The surface this binder covers is a mostly helical stretch of its target and the loops beside it, where leucine, phenylalanine, valine and methionine side chains lie among charged ones. The target is a NIPSNAP domain-containing protein from Pseudocercospora, possibly just one domain of it, and the binder is a helical miniprotein of 94 residues. None of these binders has been made or tested, so structures and binding effects alike are predictions.

The target sequence: MSYIPALRTYTFKSATAAQTFLPFFKNAAYSLKQNHNVITTGVFRSTTNPAQVIAMVHYPITSQPGEIIKSYLTSEAFVKDTMGMDMKANVERVEEEILEVVEFE

The starting binder: DDEDIEELNVALNDDERKVAKAVFKYLKKVLKDILKSNLSVEEKVEKAKKIYKNMASFVLFHKDILSEEVQKKLIKKVKKIVEKKIKKIKKQNQ

Backbone model:
């Protein structure tokens, strides 16, 4: 099945905040898969910026990733997935880069 | 169903309405579970206060979706709901 690959970069206000938020990425991966067929292929801590967590995701090829994210962010699942993790106090910004697959011979 | 949304007394676009509904739906579920739990009065009150703090933080995080006016009114309504539940928790043990 073809996908739209993307990197979602969460910059937290501190390395401790990034560590505290790691369970959110597991929760979000589950919700995004169950409700939107988005596959999280990896979640990574940046080694050069310890306040960053990077998620690699694959959106369905027929989807609009921005509409999927908006649907998730406005859902009860997102409220549940972030509960106890004080998003406002700990998250500085969230960025997304849509990628293009490079095929090699 | 939509009584909490209408009590916000502010016009909501479709996305703001979705967020508010999600907030109220989840809030009511978790407060009901706290009330029914076998926890002490003190533990139930502390959990309810923590839920309020977390929900307020969640609402403020959504500045890209929720206008400042909607954020304020939603937080105020969440606070009222939690305070009412805390009063109920305390009355159960008198």
């Amino acid at each position: 099945m073809s996908y739209i690959p993307a990197l979602r970069t969460y910059t937290f206000k501190s390395a401790t905040a990034a560590q505290t938020f790691l369970p959110f990425f597991k929760n979000a991966a589950y919700s995004l898969k169950q409700n939107h067929n988005v596959i999280t292929t990896g979640v990574f801590r940046s080694t050069t910026n310890p306040a960053q967590v990077i998620a690699m995701v694959h959106y369905p090829i027929t989807s609009q990733p921005g509409e999927i994210i908006k649907s998730y962010l406005t859902s009860e699942a997102f409220v549940k997935d972030t509960m106890g993790m004080d998003m406002k106090a700990n998250v500085e910004r969230v960025e997304e880069e849509i990628l293009e697959v490079v095929e090699f011979e | 169903d939509d009584e909490d949304i209408e009590e916000l007394n502010v016009a909501l676009n479709d996305d703001e309405r979705k967020v508010a509904k999600a907030v109220f739906k989840y809030l009511k579920k978790v407060l009901k579970d706290i009330l029914k739990s076998n926890l002490s009065v003190e533990e139930k009150v502390e959990k309810a206060k923590k839920i309020y703090k977390n929900m307020a933080s969640f609402v403020l995080f959504h500045k890209d979706i929720l206008s400042e006016e909607v954020q304020k009114k939603l937080i105020k309504k969440v606070k009222k709901i939690v305070e009412k539940k805390i009063k109920k928790i305390k009355k159960q043990n008198q």

Each round alters the best design so far, called the template, and is judged against it.

What does Asn54Asp do in the binder's third helix? Predicted binding is improved, and the variant becomes the template. Like asparagine, aspartate rests against the target's Met83, but it adds a hydrogen bond to the backbone of Gly84. A carboxylate is a good acceptor for backbone NH groups, which may suit this target loop.

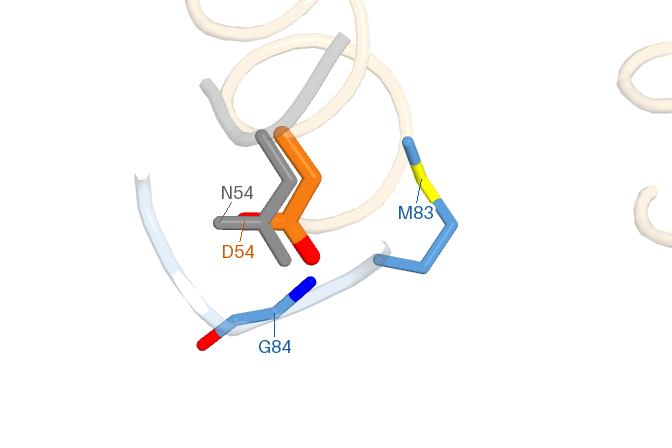
Asn54Asp beside the target's Met83 and Gly84, with the old side chain in gray, the new one in orange and target residues in blue. Dashes in these pictures mark polar contacts in a single prediction; some don't hold up in repeat predictions, and the text doesn't count them.

How do Tyr26Ala and Lys29Phe fare together in the second helix? The pair scores below the template. Tyrosine spans the target's Glu76, Val79, Lys80 and Met83, whereas alanine reaches only Val79. Phenylalanine at 29 trades a salt bridge with Glu76 for contact with Lys80. Either loss could matter, and this round cannot separate them.

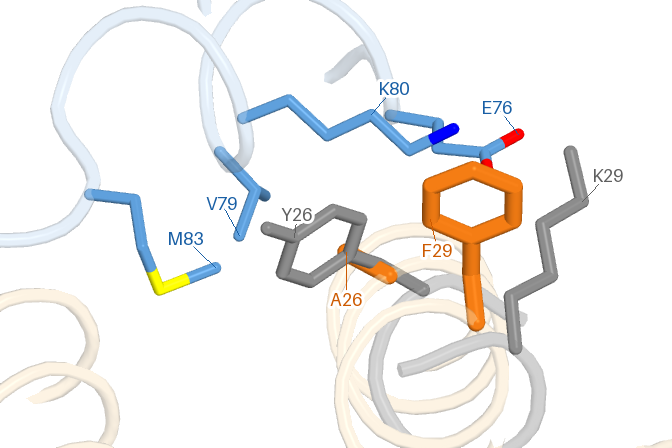
Tyr26Ala and Lys29Phe with the target's Glu76, Val79, Lys80 and Met83.

What if position 54 takes a ring, as in Asp54Phe? Predicted binding is reduced. Phenylalanine lies against the target's Thr82 and Met83, but its side chain cannot hydrogen bond to Gly84, and the binder's Met55 loses touch with Met83. The added hydrophobic surface apparently does not repay the disruption.

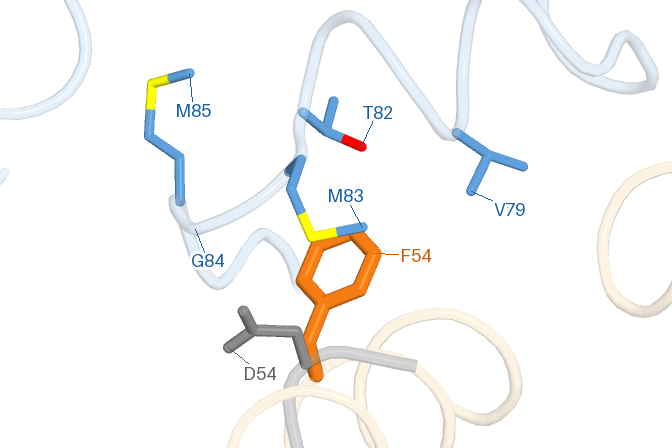
Asp54Phe near the target's Thr82, Met83 and Gly84.

How about Asp15Ile, in the second helix, combined with Asp54Ser? This is a much poorer predicted binder. Isoleucine contacts the target's Lys70 and Thr74 but gives up the salt bridge to Lys70. Serine keeps the Gly84 hydrogen bond while losing Met83. That bond is evidently not enough here, though neither substitution can be blamed alone.

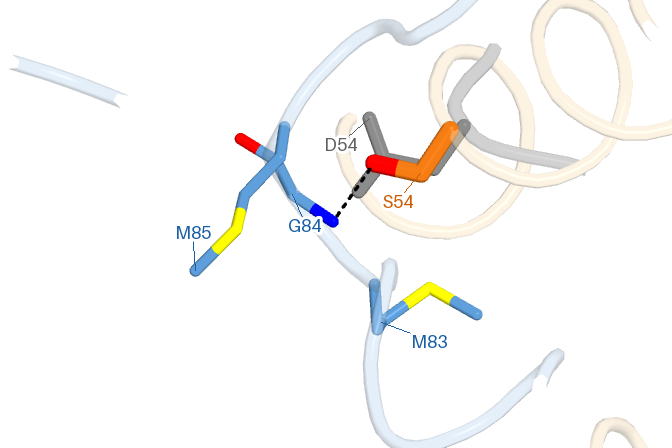
Asp54Ser with the target's Met83, Gly84 and Met85.

What happens with Asp54Thr by itself? It scores far below the template. The binder no longer settles into a reliable position, so there are no new contacts to read. Threonine branches at its beta carbon, next to the backbone, and may fit awkwardly where this helix meets the target's Met83 and Gly84.

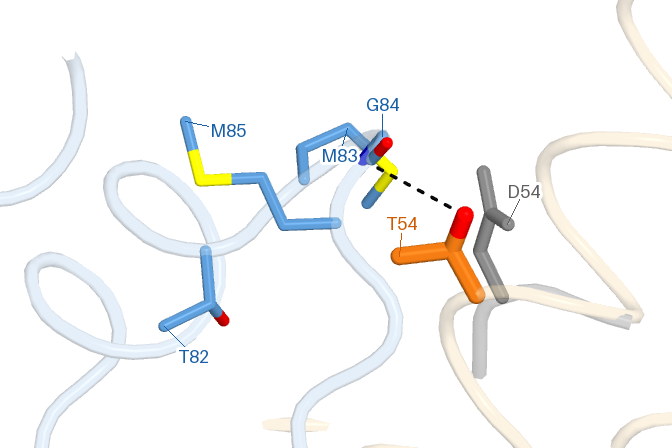
Asp54Thr alongside target residues Thr82 through Met85.

What does Met55Trp do one step along the helix? Predicted binding is greatly reduced. Methionine nestles against the target's Val79 and Met83, while the tryptophan variant yields no dependable model of the complex. A flexible chain probably fits a space that a broad, rigid ring cannot.

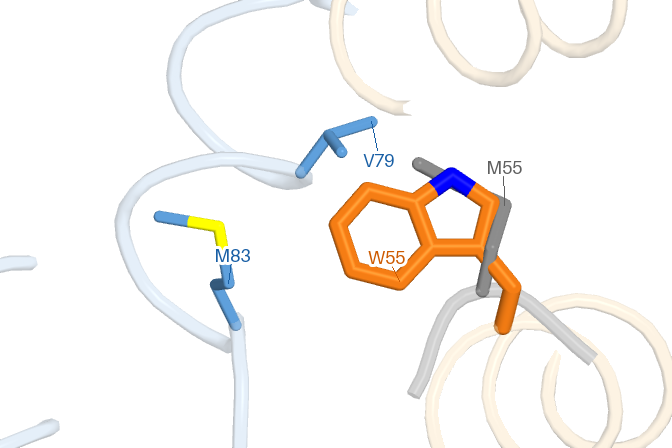
Met55Trp with the target's Val79 and Met83.

How does His62Val play out in the loop after the third helix? The variant scores below the template. Histidine touches the target's Leu73 and Phe78 and hydrogen bonds to the Leu73 backbone. Valine only grazes Phe78, suggesting that it is too short to make up for what it removes.

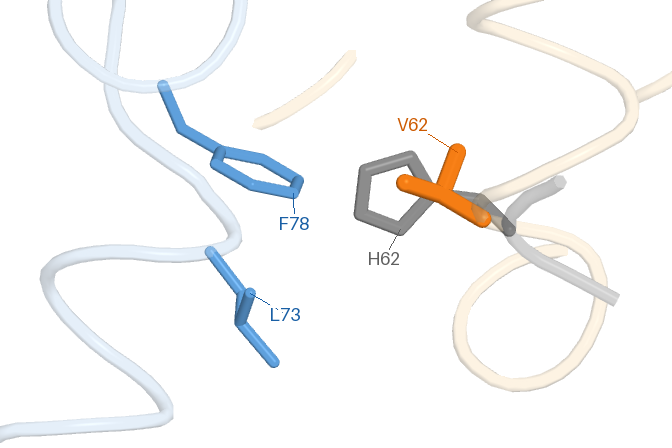
His62Val next to the target's Leu73 and Phe78.

What follows from Tyr26Asp? Predicted binding falls sharply, and the binder's placement becomes uncertain. The ring that covered the target's Val79 and Met83 is gone, and a negative charge would sit near Glu76. Both effects plausibly hurt, and the earlier alanine pair is also consistent with a need for bulk here.

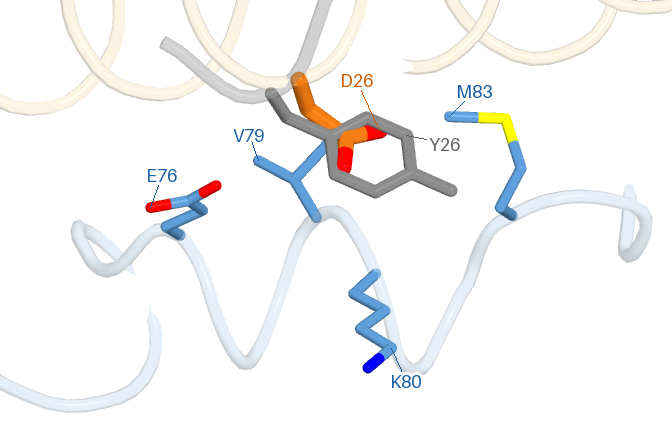
Tyr26Asp with the target's Glu76, Val79, Lys80 and Met83.

What about Ala22Gly in the second helix with Phe61Tyr in the third? Together they score far below the template. Alanine sits against the target's Ser75 and Glu76, while glycine only brushes Glu76 and Val79. Tyrosine keeps phenylalanine's contacts with Phe78, Met87, Lys88 and Val91. Glycine is the likelier cause, since it removes packing and tends to destabilize helices.

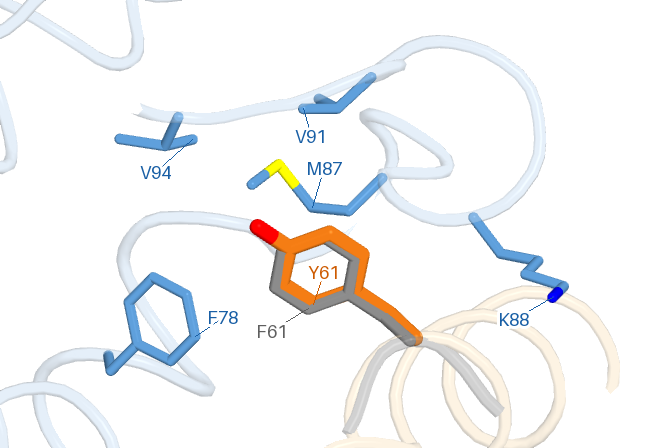
Phe61Tyr, made alongside Ala22Gly, among the target's Phe78, Met87, Lys88 and Val91.

And if Phe61Tyr is paired with Lys25Arg in the second helix? Predicted binding is improved, and both substitutions enter the template. The contacts do not explain why: arginine loses lysine's salt bridge to the target's Glu76, and tyrosine has the same partners as phenylalanine. Neither can take sole credit, but tyrosine is tolerated here, which strengthens the suspicion of glycine in the previous round.

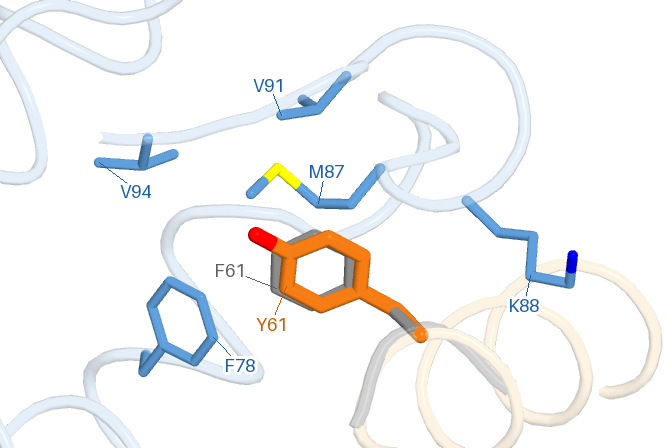
Phe61Tyr, made alongside Lys25Arg, among the target's Phe78, Met87, Lys88 and Val91.

What is the effect of Phe58Lys in the third helix? It makes a poorer predicted binder. Phenylalanine lies against the target's Phe78 and Val79. Lysine keeps Val79, reaches Met83 and hydrogen bonds to Thr82, but leaves Phe78. New polar bonds seem a poor exchange for aromatic packing, perhaps because a charge is costly to bury in this hydrophobic patch.

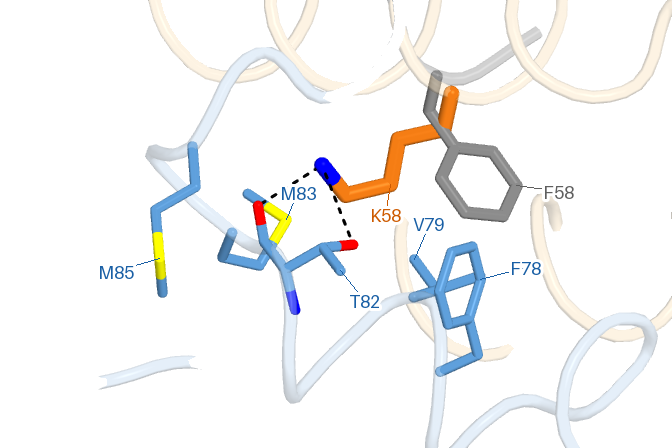
Phe58Lys with the target's Phe78, Val79, Thr82 and Met83.

Where does Asp54Gly leave the design? It scores below the template. In the current model, aspartate contacts the target's Met83 without showing the Gly84 hydrogen bond, and glycine hardly reaches Met83. Weaker packing and a more flexible helix are both plausible costs.

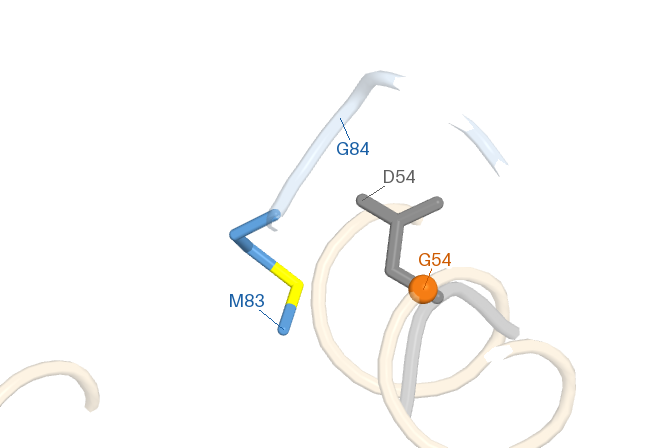
Asp54Gly beside the target's Met83 and Gly84.

How does the binder respond to Ala22Lys? Predicted binding is greatly reduced, with no trustworthy arrangement of the complex. Alanine's methyl group fits close to the target's Ser75 and Glu76, so lysine probably has too little room. Taken with the glycine pair, this suggests a site for a small side chain that supports the helix.

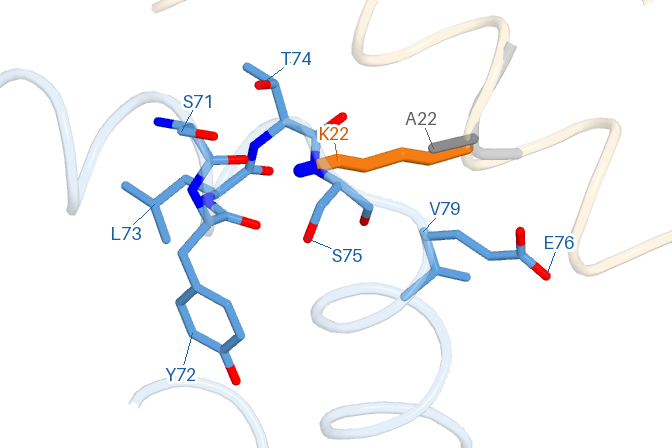
Ala22Lys, laid onto the earlier design's pose, with target residues including Thr74, Ser75, Glu76 and Val79.

What does His62Leu bring to the binder's loop? It gives a better predicted binder, which becomes the template. Leucine loses the backbone hydrogen bond and only skims the target's Leu73 and Phe78, but the binder's Ile65 now settles against Leu73 and Thr74. The benefit may therefore be indirect, arising from how the loop sits.

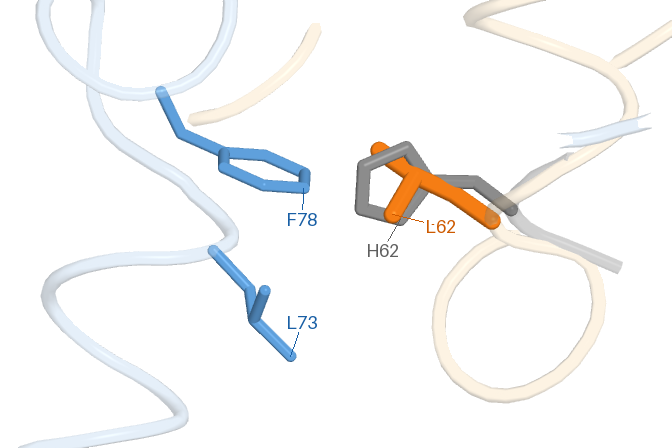
His62Leu next to the target's Leu73 and Phe78.

How does its isomer compare, in Leu62Ile? Predicted binding is reduced. Isoleucine retains a faint contact with the target's Phe78, but both it and the binder's Ile65 lose Leu73. Isoleucine and valine are both beta-branched, a shape that may keep this loop from lying well against the target.

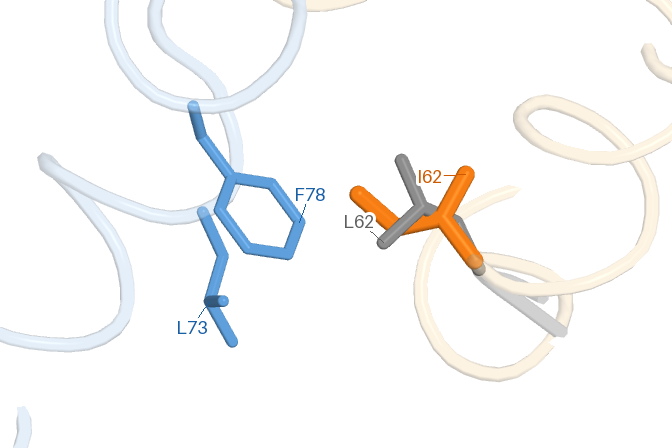
Leu62Ile with the target's Leu73 and Phe78.

What comes of Lys50Thr in the third helix? Predicted binding is essentially unchanged, and the template keeps lysine. That side chain only just reaches the target's Gly84, and threonine makes no consistent contact, as might be expected at the rim of an interface.

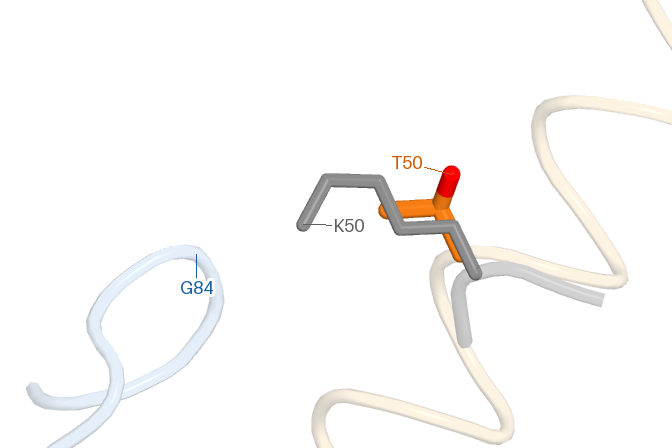
Lys50Thr near the target's Gly84.

What do Asp15Glu and Tyr61Trp do together? They score below the template. Glutamate preserves the salt bridge to the target's Lys70, while tryptophan keeps Phe78, Met87 and Lys88 but loses Val91. The larger ring may fit less well, although a cost from the longer acid cannot be excluded.

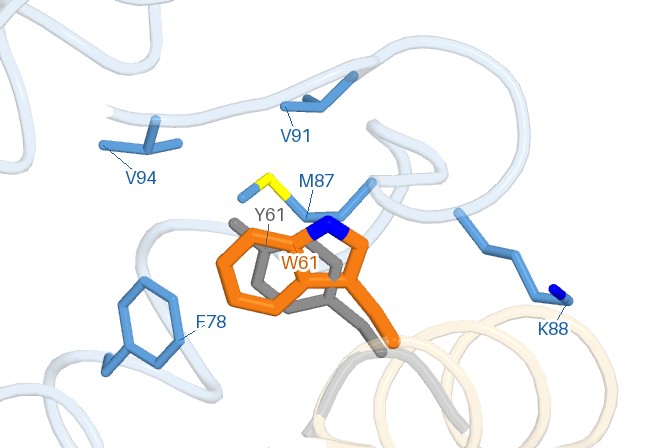
Tyr61Trp among the target's Phe78, Met87, Lys88 and Val91.

The best design overall carries Lys25Arg, Asn54Asp, Phe61Tyr and His62Leu. Its predicted binding is greatly improved over the start, and its interface is modelled with confidence.

Its sequence: DDEDIEELNVALNDDERKVAKAVFRYLKKVLKDILKSNLSVEEKVEKAKKIYKDMASFVLYLKDILSEEVQKKLIKKVKKIVEKKIKKIKKQNQ

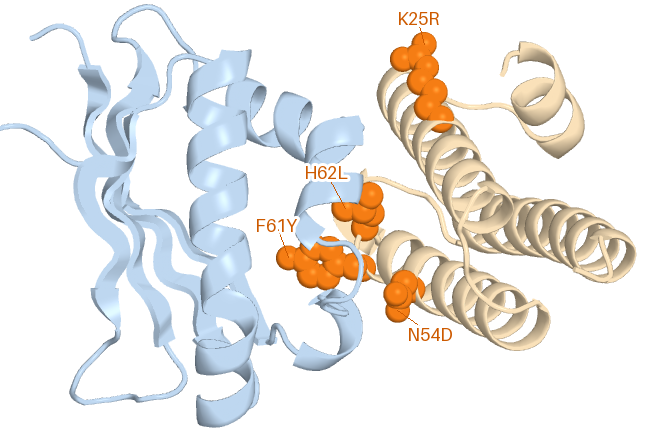
The whole final complex, with the target in pale blue, the binder in pale orange and side chains that differ from the start as orange spheres.

Against this target, the predictions favor a hydrophobic center made of the binder's Tyr26, Met55, Phe58 and Tyr61, covering the target's Phe78, Val79, Met83, Met87 and Val91. That means aromatic rings at binder positions 26 and 58, a flexible methionine at 55, and a ring about the size of tyrosine at 61. Around that center they favor alanine at 22, aspartate at 54, and leucine at 62, with Ile65 lying against the target's Leu73 and Thr74.

The best design also keeps salt bridges from its Asp15 and Lys29 to the target's Lys70 and Glu76, respectively, though neither position is varied alone. The predictions argue against charges at binder positions 26 and 58, added bulk at 22 and 55, threonine, phenylalanine or glycine at 54, and beta-branched side chains at 62. Less certainly, because the evidence comes from paired substitutions, they also disfavor glycine at 22 and tryptophan at 61.